A binder for this site on the Paenibacillus DUF3806 domain-containing protein has to cover aromatic and aliphatic side chains while accommodating the charged groups among them, which are costly to bury without a partner. Nothing here has been assayed: all structures and effects on binding are a model's predictions.

Target sequence: MEDLEIQETINKYCELAISYAQSFNCNLTFEEPSIHIVEEILNHNWNKLMNADEEEKPTDNQIWSMAVVWGTYVGEVMKKSIGEPCKWIFEDGELLLEINKIKANPIIKAYKRIINGPEDSIVSFYDIGCMKLKEYIRTGSW

Starting antibody Fv: VH: QVQLVQSGAEVKKPGSSVKVSCKASGGSFYYPYLSWVRQAPGQGLEWMGGINLILGEANYAQKFQGRVTITADESSAYMELSSLRSEDTAVYYCATGRGISPHFPLIYWGQGTLVTVSS VL: DIQMTQSPSTLSASVGDRVTITCRASQNIDDKLAWYQQKPGKAPNLLIYKASTLHTGVPSRFSGSGSGTEFTLTISSLQPDDLATYYCQQYYGYPTFGQGTKVEVK

The predicted pose of the binder on its target:
Amino acid sequence: MEDLEIQETINKYCELAISYAQSFNCNLTFEEPSIHIVEEILNHNWNKLMNADEEEKPTDNQIWSMAVVWGTYVGEVMKKSIGEPCKWIFEDGELLLEINKIKANPIIKAYKRIINGPEDSIVSFYDIGCMKLKEYIRTGSW
Amino acid sequence: QVQLVQSGAEVKKPGSSVKVSCKASGGSFYYPYLSWVRQAPGQGLEWMGGINLILGEANYAQKFQGRVTITADESSAYMELSSLRSEDTAVYYCATGRGISPHFPLIYWGQGTLVTVSS
Amino acid sequence: DIQMTQSPSTLSASVGDRVTITCRASQNIDDKLAWYQQKPGKAPNLLIYKASTLHTGVPSRFSGSGSGTEFTLTISSLQPDDLATYYCQQYYGYPTFGQGTKVEVK
């Protein structure tokens, strides 16, 4: 029951991500190339944080909401790419991807991408994260 | 640490409405689901409803369906209770936890807002 | 709605006594049960969640047990600071609370 509720919430966040991406004339496909679209959208958010007038700057809550929406999308693409036994869990107030004891936090990474900029690349996180987690599944060694 | 700060006490006449606000402070953490719980004088606790702050989706206890509206903006959550009666005299709390839905325990509670309904 | 029934409604005990409060659910709620402590004029404080997990900072004299439909909060050695009303709450469905147990010190 709890796992179904978690995945249902993830699906709703992804639907929101798809809807937001359409306002940028972009279509999210849940395939690896769409991570680059998310990188560009997060770059837009970072630029807005750095350059907007004080009245138009996103609030801390807005930044976190964007991080949840885009981070869960990225994590869902990771989950689809990695396959079983990769799953979403909700632990200590956070949505995380888990394989056995190994956990990844795409939401925090998206947050860092917005506040720190390109040095916290979401594409790099996705590529390295998928590579490491797939290797772990294949070898059992982390 | 999340701190929840609520709007001040109110005195209302029967038939009117009240809107109580709740603002989170104390860091960059975001709590995704916020609940409203009330307590009439000398009585127990009663969950009224809540809202997923990211989705903007509200859930309501059946008892309050049609009389309560729960909303949020970028900084605050709101609970509006309409068609007030003397039985609605209570302390109203906002509360949140480590959850994404109403199916999680409530960890952080506001200080409470006393609403008194009298003629 | 899932109805929660607490017993007793009021409990008088001496400092040092073992105190037990029970809570029954009208249907199976697995381990989705929380216990709260509320002192007069204050908001509730979470003590226990997931039936038996002690919330951070709660004294170890508090413990919880049970699953399904019957749950117990135990205070192993009552302290003066434990004068309060205690509520169980299920979160399997939309949250509902027990009616409360007021603990008084003799």

Binder residues are marked HC (heavy chain) or LC (light chain), and unmarked residues are the target's. Numbering is sequential along each chain. Each step builds on the working design, the best so far.

## Step 1: HC L55P/R98L

HC L55P/R98L is predicted to weaken binding and is dropped. In the starting design, HC L55 in CDR-H2 rests against K12 and Y13, while HC R98 in CDR-H3 hydrogen-bonds to the D92 backbone. The variant cannot be placed reliably. Proline may distort its loop, and a leucine side chain cannot form that hydrogen bond, but the two effects are not separated.

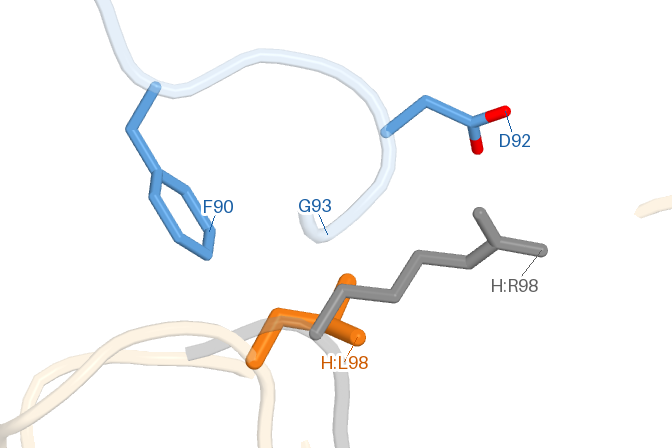
HC R98L laid onto the earlier pose, with the old side chain gray, the new one orange, and target F90, D92 and G93 blue. These views use one predicted model apiece and draw its polar contacts as dashes; the description keeps to bonds found in a majority of the models.

## Step 2: HC F29S

Predicted affinity increases with HC F29S, which enters the working design. This CDR-H1 phenylalanine has no stable target contact, and serine only grazes W64. So little contact hardly explains the gain, though removing the ring may let the loop settle differently.

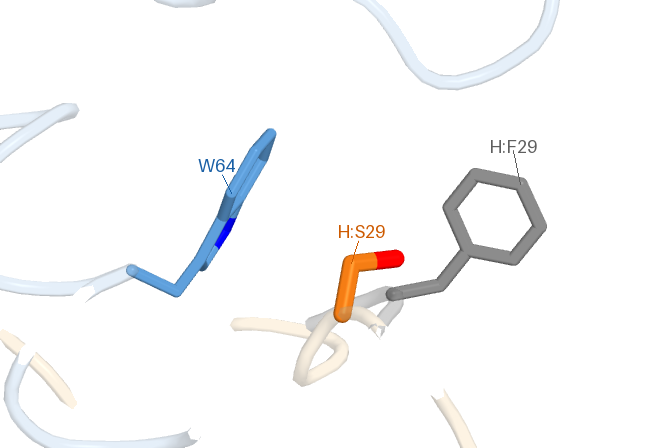
HC F29S with target W64.

## Step 3: HC Y30T

HC Y30T is predicted to impair binding severely and is discarded. The tyrosine lies against W64, whereas the threonine variant has no dependable pose. Losing the aromatic contact may matter in this version of CDR-H1, or the loop may tolerate a β-branched residue poorly.

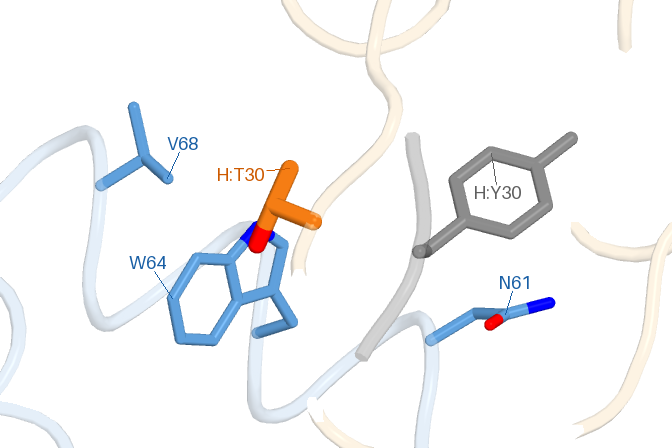
HC Y30T laid onto the earlier pose, with target N61, W64 and V68.

## Step 4: HC P32L

HC P32L is predicted to boost binding and is kept. Proline only brushes Y13, but leucine reaches helical N61 and W64, plausibly giving the indole a better nonpolar partner. CDR-H3 also adjusts: HC S101 meets F90, HC H103 meets M1 and HC F104 meets D92, while HC I100 leaves T9.

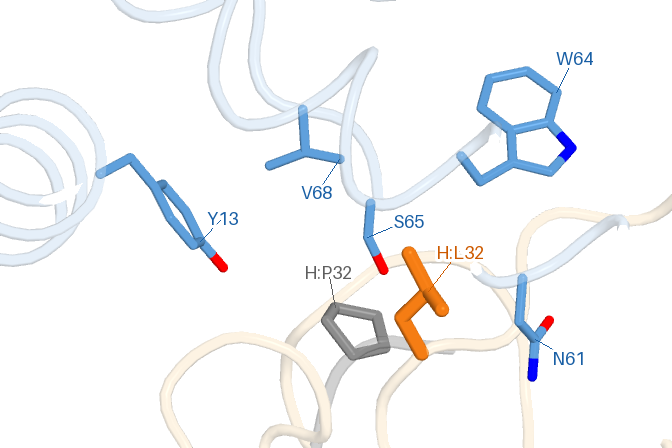
HC P32L with target Y13, N61, W64, S65 and V68.

## Step 5: HC S28G/N52D

Together, HC S28G/N52D are predicted to strengthen binding, and both carry forward. HC S28 has a backbone hydrogen bond to W64, whereas glycine sits lightly against D60 and W64. In CDR-H2, aspartate preserves the asparagine's hydrogen bond to Y13 and adds packing against it. Either a freer CDR-H1 backbone or a closer fit at Y13 could account for the gain.

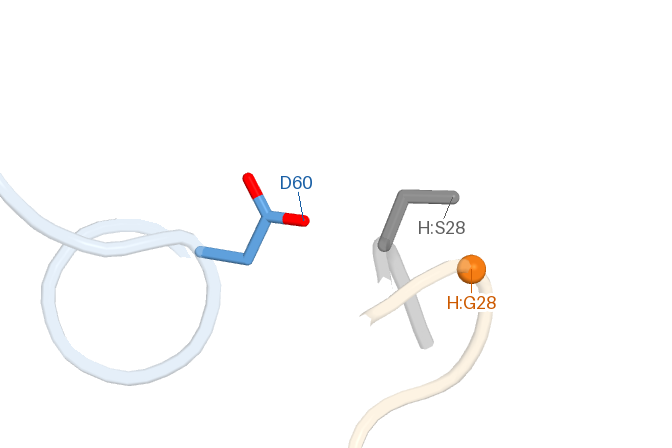
HC S28G with target D60.

## Step 6: HC L55W/I100V

With HC L55W/I100V, predicted affinity decreases sharply, so the working design stands. HC L55 fits against K12, Y13 and L16, and HC I100 against the strand residues F90 and L95. No reliable pose emerges for the variant. Tryptophan may be too bulky for the first patch, or valine too short for the second.

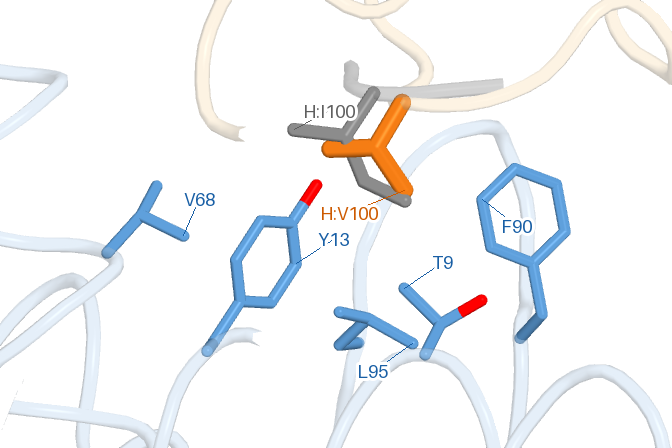
HC I100V laid onto the earlier pose, with target T9, Y13, V68, F90 and L95.

## Step 7: HC Y30G/R98K/P102F

HC Y30G/R98K/P102F is predicted to improve binding, and all three edits join the working design. Lysine trades the arginine's hydrogen bond to the D92 backbone for packing and a salt bridge with E94. HC F102 skims E5, where proline had no lasting contact. Nearby, HC I100 gains V68 and HC H103 gains E5.

Glycine gives up the tyrosine's contacts with W64, V68 and I107, so that ring is dispensable in this combination. Glycine may allow a loop shape that threonine does not, or the CDR-H3 gains may outweigh a loss. No edit can be credited alone.

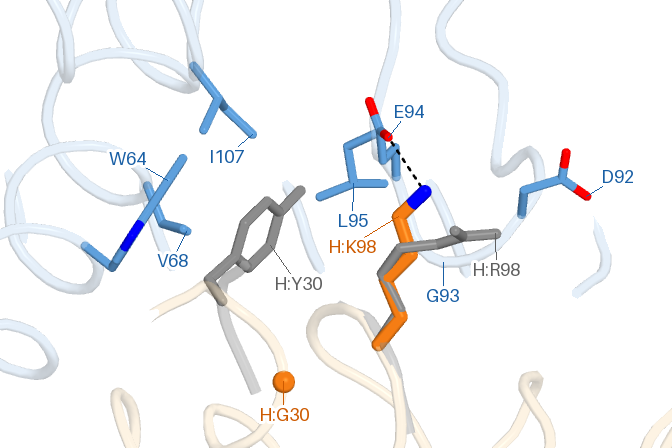
HC R98K and HC Y30G with target W64, V68, D92, G93, E94, L95 and I107.

## Step 8: LC D30N/K32Y

LC D30N/K32Y is predicted to diminish binding greatly and is set aside. Neither original CDR-L1 residue holds a target contact in the working design, and of the replacements only tyrosine brushes M1. The binder shifts, losing the HC G28 backbone hydrogen bond to D60 and the packing of HC E57 on K12 and HC K98 on E94. New contacts with I6 and F90 apparently do not compensate.

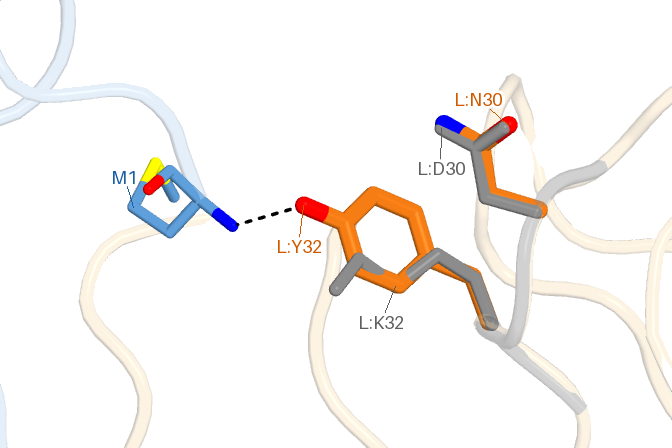
LC D30N/K32Y with target M1, the old binder laid onto the new pose.

## Step 9: HC S101I with LC D30N/K32Y

Predicted affinity decreases for HC S101I with LC D30N/K32Y, and none is kept. Serine lightly touches M1 and F90, while isoleucine sits firmly against M1 and T9. LC Y32 grazes M1 and F90, and LC N30 stays unengaged. HC I100 gains a backbone hydrogen bond with G93, but HC K98 loses its E94 salt bridge. The penalty is smaller than with the LC pair alone, suggesting that the added nonpolar contact helps in this background.

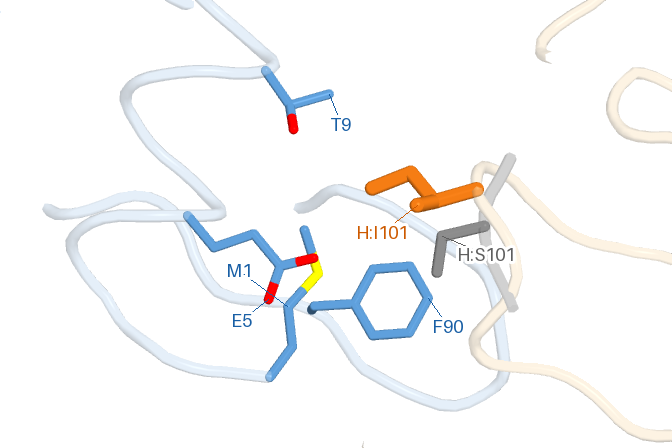
HC S101I with target M1, E5, T9 and F90.

## Step 10: LC K32Y

On its own, LC K32Y is predicted to weaken binding substantially and is rejected. Unlike the unengaged lysine, tyrosine hydrogen-bonds to the E2 backbone. However, the pose moves, and the same contacts with D60, K12 and E94 disappear as in step 8. A new bond at the edge seems to come at the expense of the wider fit.

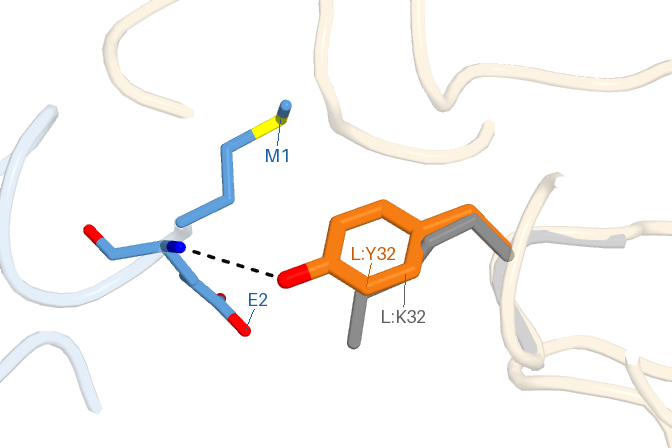
LC K32Y with target M1 and E2, the old binder laid onto the new pose.

## Step 11: HC S101I/F104E with LC K32Y

Combining HC S101I/F104E with LC K32Y is predicted to impair binding, leaving the working design unchanged. Isoleucine firms up serine's light contact with M1 and F90, which the tyrosine merely skims. Glutamate loses the phenylalanine's packing against D92 and G93, and may be repelled by this acidic stretch. The HC K98 salt bridge to E94 and the HC I100 contact with F90 also go.

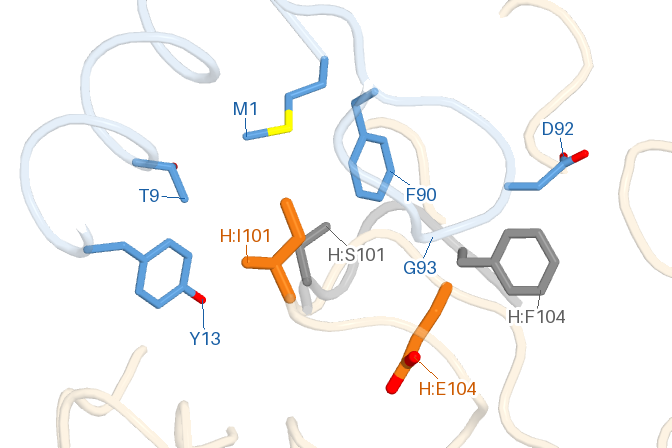
HC S101I/F104E with target M1, T9, Y13, F90, D92 and G93.

## Step 12: HC P105Y with LC K32Y

HC P105Y with LC K32Y brings a large decrease in predicted affinity and is not adopted. Neither position steadily engages the target before or after, yet HC K98 loses its packing against E94 and HC I100 leaves V68. Replacing proline might reshape CDR-H3, but LC K32Y is already very costly alone.

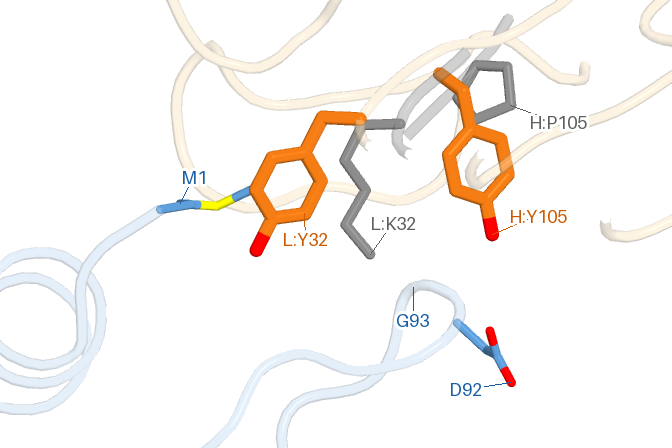
LC K32Y and HC P105Y with target M1, D92 and G93.

## Step 13: HC Y31F/I54L with LC K50L

HC Y31F/I54L with LC K50L is predicted to diminish binding steeply and is discarded. HC Y31 rests on N61, whereas phenylalanine only grazes N61 and W64. HC L54 keeps the isoleucine's contacts with Y13 and V68, exchanging S65 for L16 and V69. In CDR-L2, leucine removes the LC K50 salt bridge to D92. That lost charge pair is a plausible cause, although the HC edits may contribute.

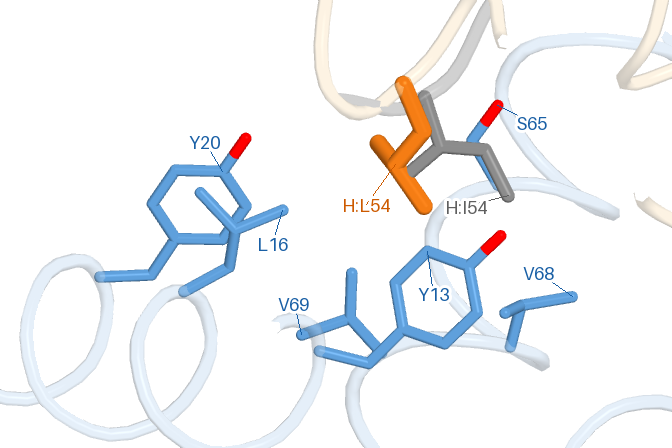
HC I54L with target Y13, L16, Y20, S65, V68 and V69.

## Step 14: HC S29R

Predicted affinity decreases greatly with HC S29R, so serine stays. Its light touch on W64 disappears, and arginine finds no steady partner. The binder shifts, again shedding contacts with D60, K12 and E94. Since serine also outperforms phenylalanine, this position probably suits a small side chain.

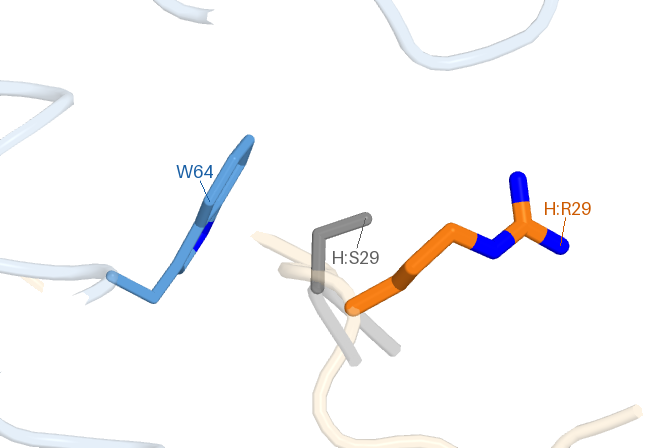
HC S29R with target W64.

## Step 15: LC K50L

LC K50L alone is predicted to impair binding heavily, and lysine is retained. Leucine cannot pair with D92 and makes no lasting contact. The pose changes, breaking the hydrogen bonds from HC G28 to D60 and HC D52 to Y13, and parting HC L32 from W64. The salt bridge therefore appears to help orient the whole Fv.

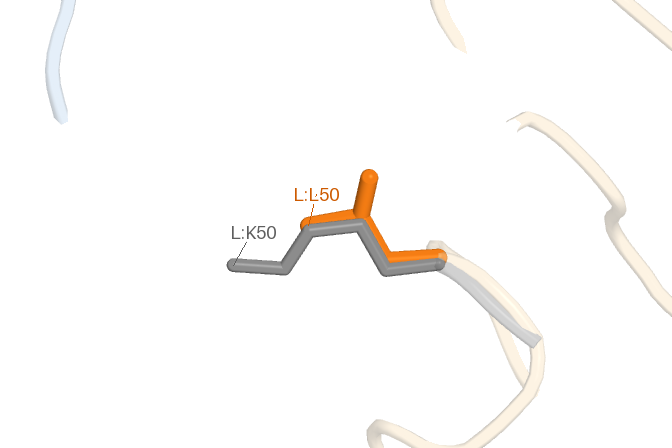
LC K50L, the old binder laid onto the new pose, with no target residue close enough to draw.

## The resulting design

The best design overall comes from step 7 and carries HC S28G/F29S/Y30G/P32L/N52D/R98K/P102F with an unchanged LC. Its predicted affinity is far above that of the start, and its interface is modelled with confidence.

Final sequence: VH: QVQLVQSGAEVKKPGSSVKVSCKASGGGSGYLYLSWVRQAPGQGLEWMGGIDLILGEANYAQKFQGRVTITADESSAYMELSSLRSEDTAVYYCATGKGISFHFPLIYWGQGTLVTVSS VL: DIQMTQSPSTLSASVGDRVTITCRASQNIDDKLAWYQQKPGKAPNLLIYKASTLHTGVPSRFSGSGSGTEFTLTISSLQPDDLATYYCQQYYGYPTFGQGTKVEVK

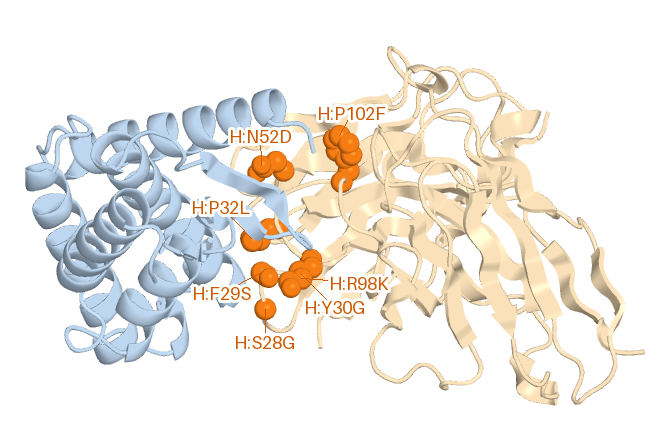
The final complex, with the target pale blue, the binder pale orange and side chains that differ from the start as orange spheres.

## What this target wants

The predictions favor an aliphatic centre: HC I54 and HC L55 around Y13, HC I100 spanning Y13, V68, F90 and L95, and HC L32 against W64. Rings cover the margins, with HC Y31 on N61, HC H103 on M1, E5 and F90, and HC F104 on D92 and G93.

Around that centre they favor complementary polar groups: LC K50 for D92, HC K98 for E94, HC E57 for K12, and HC D52 hydrogen-bonded to Y13. Small residues suit HC positions 28 to 30 in this combination, where the HC G28 backbone bonds to D60.

The single edits to avoid are LC K50L, LC K32Y, HC S29R and HC Y30T. Replacements at HC L55, HC I100 and HC F104 also warrant caution, though they are tried only alongside other edits. Here, a new local contact is not predicted to repay the disruption of the established pose.